Client: This site on an amidohydrolase from Glomeromycetes combines greasy helix surfaces with a strand whose backbone needs hydrogen-bond partners. How can an 83-residue minibinder satisfy both?

The target sequence is MLIINLVNECAKTAEEAINNKSEDLKSISLKIHEKPELAFKEKFAHDLLVKYLKDEGFEVTCNAYGIETAFVAEFSSKGGGGKVVSFNSEYDALPGIGHACGHNLIAISGVAAAIAIKAVFEKHKIPGRASYLLQ

The starting binder is MSDFEEAMLKAFKRDGDDLTFDVSELYKTGFSGKEIADFAKVMASYAIAWFIKDDDDEEQEEALLRVFAAAIEEAPENLEKKQ

Modelled complex:
């Protein structure tokens, strides 16, 4: 199979995974946006995203780098080794936190992308690691 | 190259066997989107092309660029209409 054919099949797997999780993540984004007290928004977003990523099969490390609301969600293919794909974001990029527009979903899209890469590694038996960092 | 494409390329950082996408760089450049899937598919497509390619194969690098360009051209209209 040509390398471009494999890339296209993996892209299809990723698209299906993203589409399947898009409504869940939009619901999470709306819940974060609707949280009325800014001081609690980071803790609320942290807890909600940590639970979601654990349920999606990631291993989540809270208090990343000694920062109370920072977390890293990680997935490693059982083949080991391979390349690492990381999607990093900051709380300021979440809806209704910091300077982010309430309709800006770019940071949550990183969660969807991490889930998609995990699905690609699983379905196509590709060795590698995927992570999502929020700080 | 469009401003969106340039912003996406700047957000990806390669270091050996590590590819890191800083999602907040897109936000800092003024792009916004209402659909999680729109950005996620572009991010995932680039990453897929990158981790599948052989690092020493220039032909595979061209394939990566074509996959990335196609994902950008297929980006939903609301990513471009916000500009």

Consultant: The starting model pairs a binder strand with target V84, S86 and N88, and lays the binder's third helix across the hydrophobic surface. All structures and outcomes here are computed, not measured, and real binding may differ.

Client: Binder D18, on the pairing strand, grazes target V84. Evaluate D18E: is it predicted to be a better binder, worse, or equivalent?

Consultant: Equivalent, so the start remains the running best. The longer glutamate rests against V84 and keeps the charge, apparently gaining little.

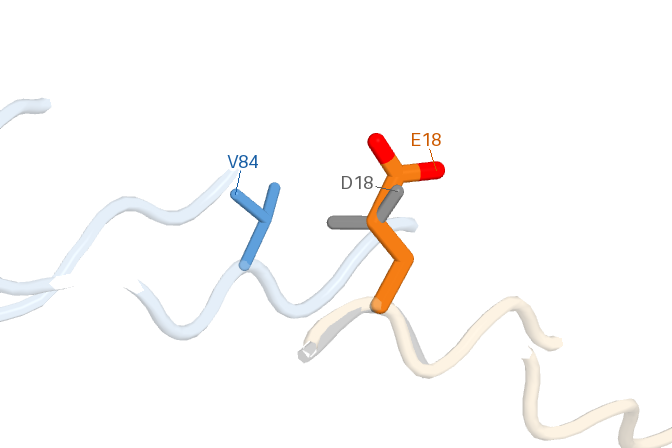
D18E beside target V84, with the old side chain gray, the new one orange and target residues blue. Here and below, any dashes link polar atoms that lie close in one sampled model; only those that persist from model to model count as bonds in the text.

Client: Binder S45, in the third helix, has no lasting target contact. Does S45G reduce predicted affinity?

Consultant: No, it seems steady, and the start stays. Glycine makes no lasting contact either, so the serine is probably dispensable.

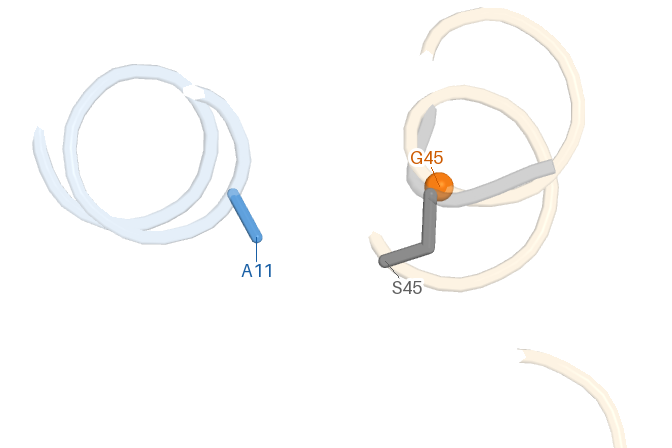
S45G near target A11.

Client: Binder A47 touches target V85 and I117, while binder F51 meets K83, I117, V120, F121 and I126. Does A47K/F51P improve predicted binding?

Consultant: No, it makes it worse. The binder sits differently, and neither new residue holds a contact. A charge facing hydrophobic residues and a helix-breaking proline are both plausible causes.

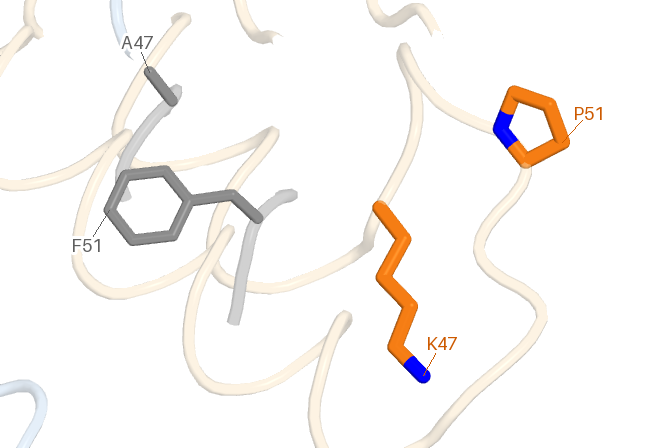
A47K/F51P, with the old binder laid onto the new pose and no target residue close enough to draw.

Client: Binder G33, in a loop, hydrogen-bonds to target L105, backbone to backbone. With F51 changed too, does G33D/F51W hold on as well in the model?

Consultant: No, far less well. Aspartate loses that bond and only brushes target H103. Tryptophan meets target K83, V85, F121 and G128, leaving I117, V120 and I126. Lost loop flexibility or the larger ring could be responsible.

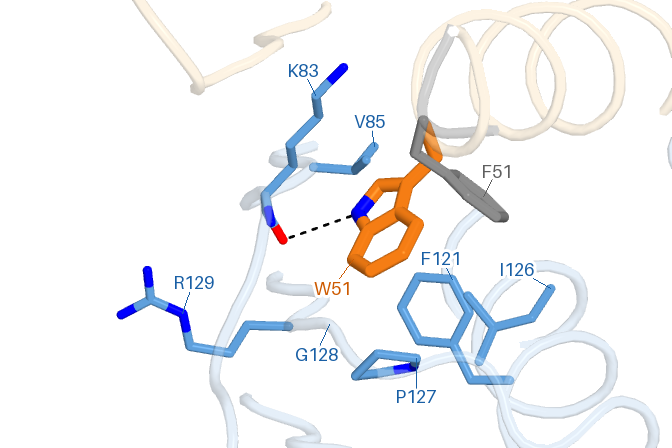
F51W among target K83, V85, F121 and G128.

Client: Binder I36 nestles among target L25, K26, L105, I108 and S109, and binder A40 against I18, S109, A112 and A113. How does I36F/A40Y compare in predicted binding?

Consultant: It is worse. Phenylalanine touches only target L105 and I106, and tyrosine I18 and A112. Together the rings seem too bulky to settle here.

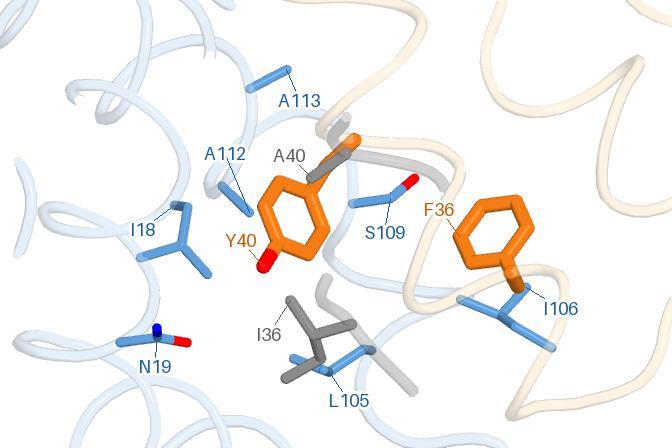
I36F/A40Y near target I18, L105, I106 and A112, with the old binder laid onto the new pose.

Client: Binder I52 lies against target I3, L6, V7 and C10, and binder A63, in the fourth helix, skims I4. Does I52L/A63L lower predicted affinity?

Consultant: No, it seems to increase, making this the running best. L52 keeps target L6, V7 and C10, while L63 reaches I4. Better coverage of this hydrophobic helix may explain it, though neither mutation can be credited alone.

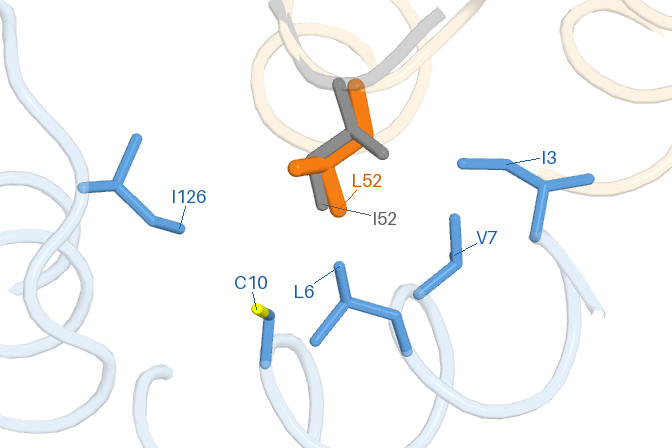
I52L beside target I3, L6, V7 and C10.

Client: Binder L19 pairs its backbone with target V84 and S86. Does L19K improve predicted binding?

Consultant: No, it makes it worse. Lysine keeps those bonds, but binder D17 loses its hold on target K83 and V84. A charge here may unsettle the end of the strand.

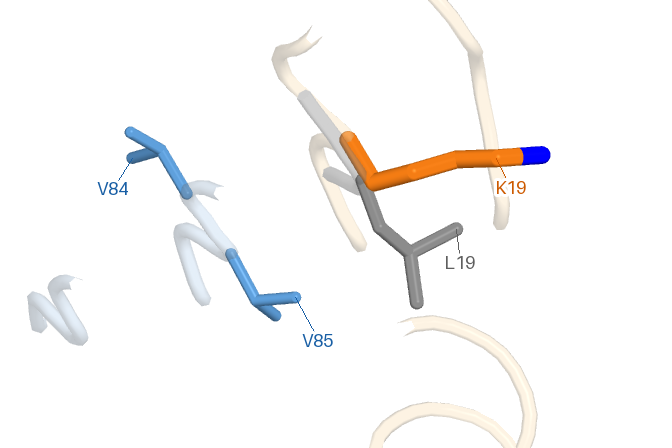
L19K beside target V84 and V85.

Client: Binder A37, in the third helix, only brushes target I18, N19 and S22. Is A37F expected to hold on as well?

Consultant: No, less well. The ring contacts target I18, S22, L25, K26 and A112, but binder G33 loses its bond to L105 and binder I36 leaves L25. The new packing seems to displace existing contacts.

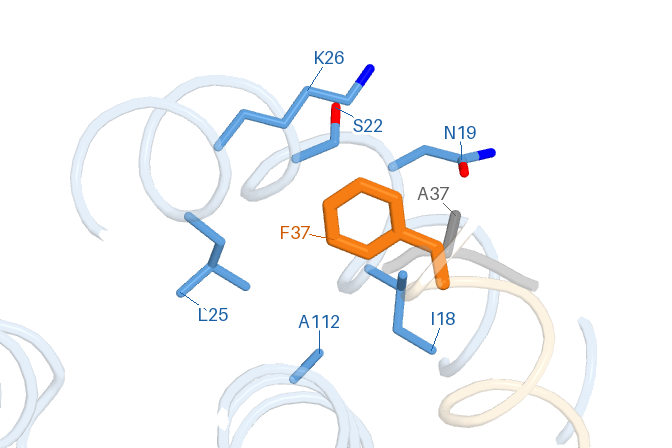
A37F among target I18, S22, L25, K26 and A112.

Client: Binder L52 covers target L6, V7 and C10. Evaluate L52M: better, worse or equivalent in the prediction?

Consultant: A worse binder. Methionine adds target I3 and I126 but gives up C10. Branched leucine or isoleucine may fit this spot better than a flexible chain.

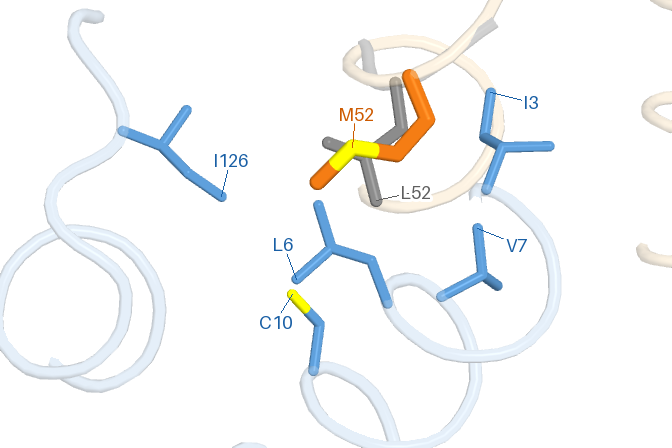
L52M among target I3, L6, V7, C10 and I126.

Client: Binder F51 now touches target K83, I117, F121 and I126. Does F51W alone reduce predicted affinity?

Consultant: Yes, it seems to decrease. Tryptophan retains I117, F121 and I126, adds V85 and G128, and bonds to K83 through its backbone. Those contacts don't explain the loss, though the larger ring may fit awkwardly.

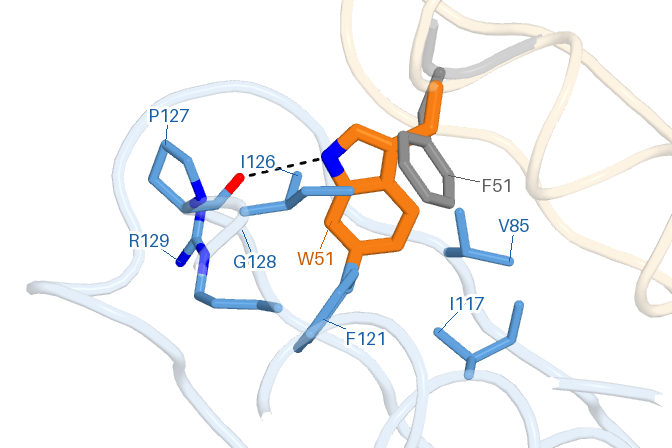
F51W among target V85, I117, F121, I126 and G128.

Client: Binder A44, midway along the third helix, lightly touches target A14, I18, A116 and I117. Does A44M improve modelled binding?

Consultant: No, it makes it far worse. Methionine presses on target A14, A113, A116 and I117, while binder V23 and L26 lose target I106. It probably acts as a wedge where only a small residue fits.

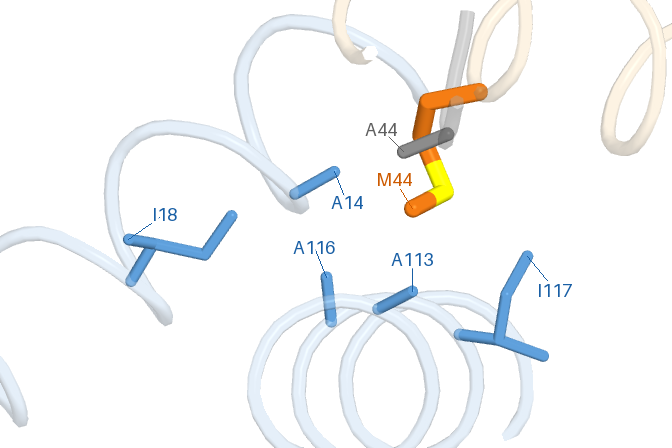
A44M among target A14, A113, A116 and I117.

Client: Binder T20 grazes target S86 and N88, and binder I48 rests on V7 and C10. Is T20V/I48T predicted to hold on as well?

Consultant: No, far less well. Valine contacts target S86, threonine keeps only C10, and binder D17 loses target K83 and V84. A smaller, polar residue in a hydrophobic patch is a likely cause, but T20V may contribute.

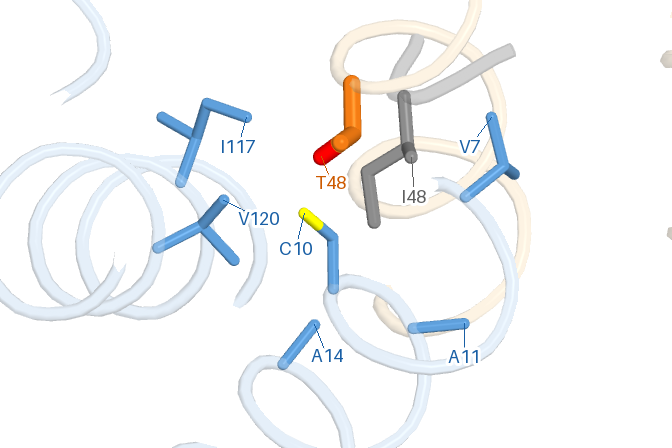
I48T near target V7 and C10.

Client: Binder A47 sits against target V85 and I117, and the binder's terminal Q83 has no regular contact. What is the prediction for A47M/Q83M: better, worse or equivalent?

Consultant: A far worse binder. M47 adds target F87, M83 finds target L30, and the binder shifts. Crowding at 47 would fit the earlier lysine result too, although neither design isolates that position.

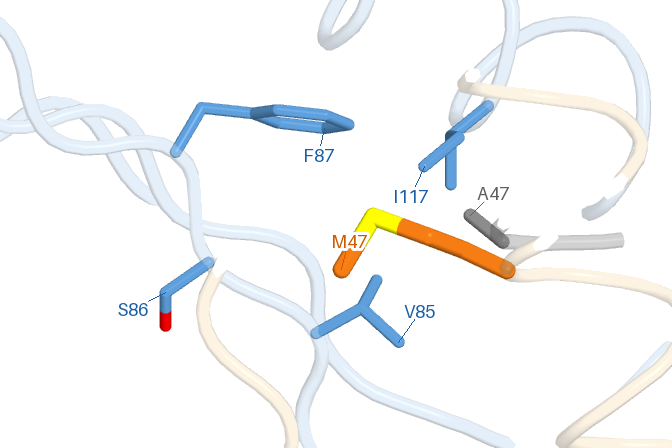
A47M beside target V85, F87 and I117.

Client: Binder K53, in the loop after the third helix, just brushes target K83. Does K53I weaken predicted affinity?

Consultant: No, it seems to increase, and this becomes the running best, on top of I52L/A63L. The backbone at 53 now hydrogen-bonds to K83, while the isoleucine itself packs against no target residue. Removing a positive charge near that lysine, or reshaping the loop, may help.

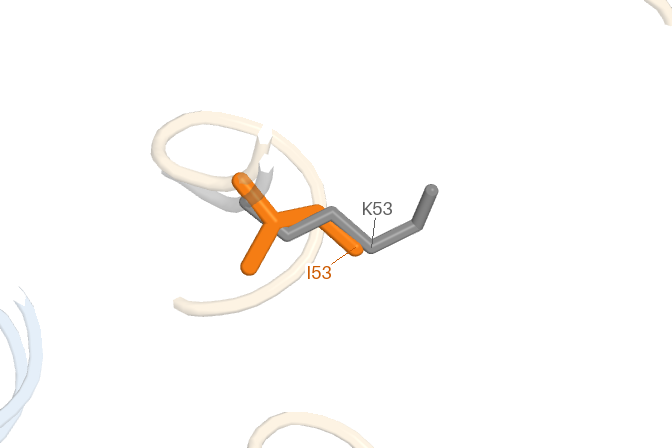
K53I, with no target residue close enough to draw.

Client: Binder W50 lies against target K83 and V84, with a backbone bond to K83. Does W50F improve predicted binding?

Consultant: No, it makes it worse. Phenylalanine keeps K83 and the bond, but trades V84 for V85. Tryptophan's broader face may cover this strand better.

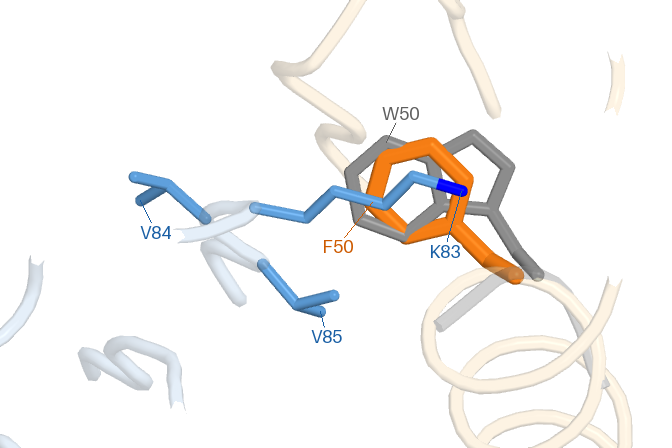
W50F beside target K83, V84 and V85.

Client: Binder F51 now contacts target K83, V84, V85 and F121. Does F51L hold on as well in the model?

Consultant: Yes, about as well, so the running best stands. Leucine keeps V85 and F121. The position seems to need moderate hydrophobic bulk without requiring a ring.

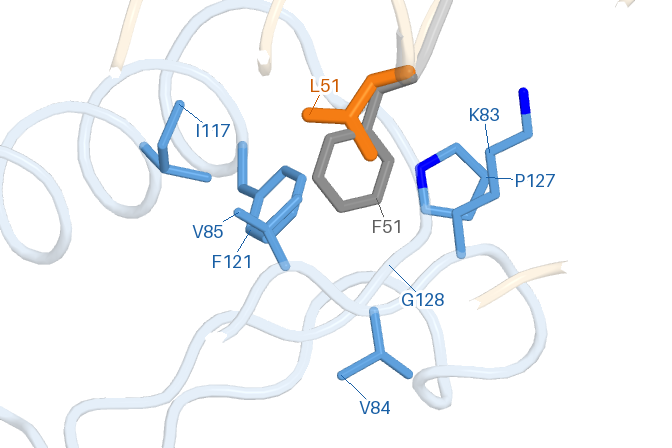
F51L near target K83, V84, V85 and F121.

Client: Binder E74, in the fourth helix, has no persistent target contact. Evaluate E74K for predicted binding: better, worse or equivalent?

Consultant: Equivalent, and it isn't carried forward. Lysine only grazes target E15, probably too loosely for the opposite charges to matter.

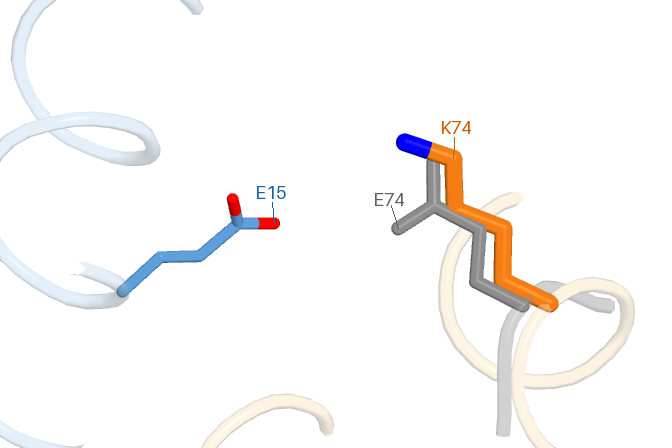
E74K near target E15.

Client: Binder D18 still skims target V84. Binder I36 touches target L25, K26, L105, I108 and S109, with a backbone bond to S109. Does D18E/I36L reduce predicted affinity?

Consultant: Yes, it seems to decrease. E18 stays peripheral, while leucine gains target S22 and A112 but loses K26 and the bond. D18E was neutral on the starting binder, so suspicion falls on I36L.

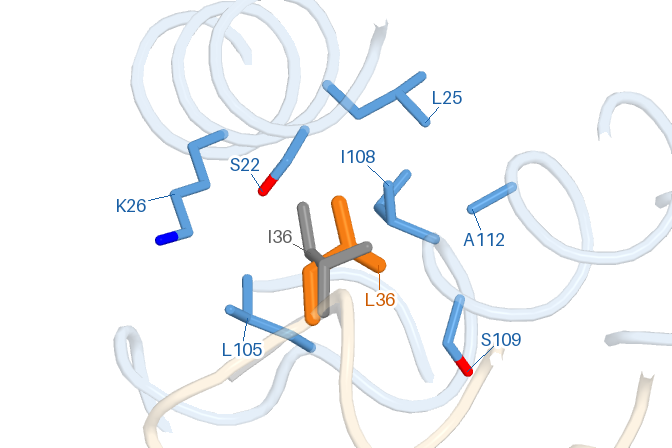
I36L among target S22, L25, K26, L105, I108, S109 and A112.

Client: From those same I36 contacts, with binder E74 still clear of the target, does I36L/E74K improve predicted binding?

Consultant: No, it makes it worse. K74 brushes target E15, and leucine again loses K26 and the S109 bond. Since E74K alone is neutral, isoleucine's branching close to the backbone probably suits this pocket better.

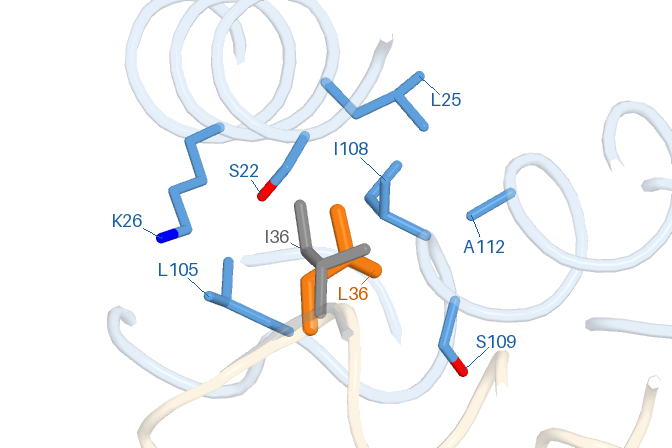
I36L near target L25, K26, L105, I108 and S109.

Client: Which design is best overall?

Consultant: I52L/K53I/A63L, which has a confidently modelled interface and is predicted to bind better than the start.

Its sequence is MSDFEEAMLKAFKRDGDDLTFDVSELYKTGFSGKEIADFAKVMASYAIAWFLIDDDDEEQEELLLRVFAAAIEEAPENLEKKQ

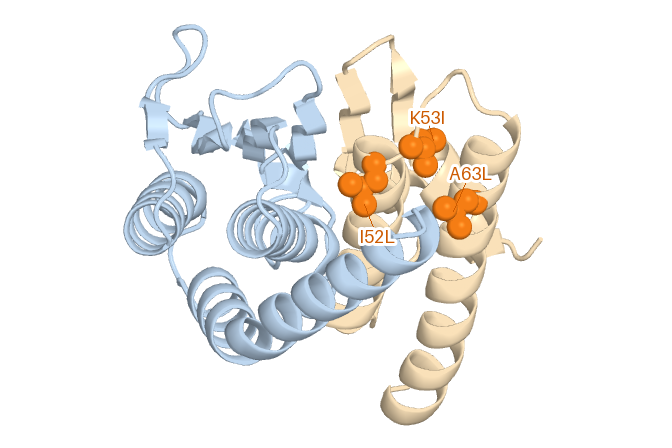
The final complex, with the target pale blue, the binder pale orange and side chains that differ from the start as orange spheres.

Client: What does this target want from a binder?

Consultant: The predictions favor backbone pairing from binder D17, L19, F21 and V23 to target V84, S86 and N88, with leucine preferred over lysine at 19. Binder L26, Y27 and F39 cover target I106, H99 and A100 between them, though they remain untested.

Along the binder's third helix, they favor isoleucine at 36 against target L25 and L105, tryptophan at 50 over target K83, and phenylalanine or leucine at 51 against target F121. Binder I48, L52 and L63 supply branched hydrophobic side chains for the target's first helix, and isoleucine beats lysine at binder 53.

They also favor keeping alanine at binder 37 and 44, and probably at 40 and 47. Avoid extra bulk there, tryptophan at 51, methionine at 52 and, less certainly, a polar residue at 48. Added contacts can come with weaker predicted binding, so each side chain needs to fit without displacing its neighbours.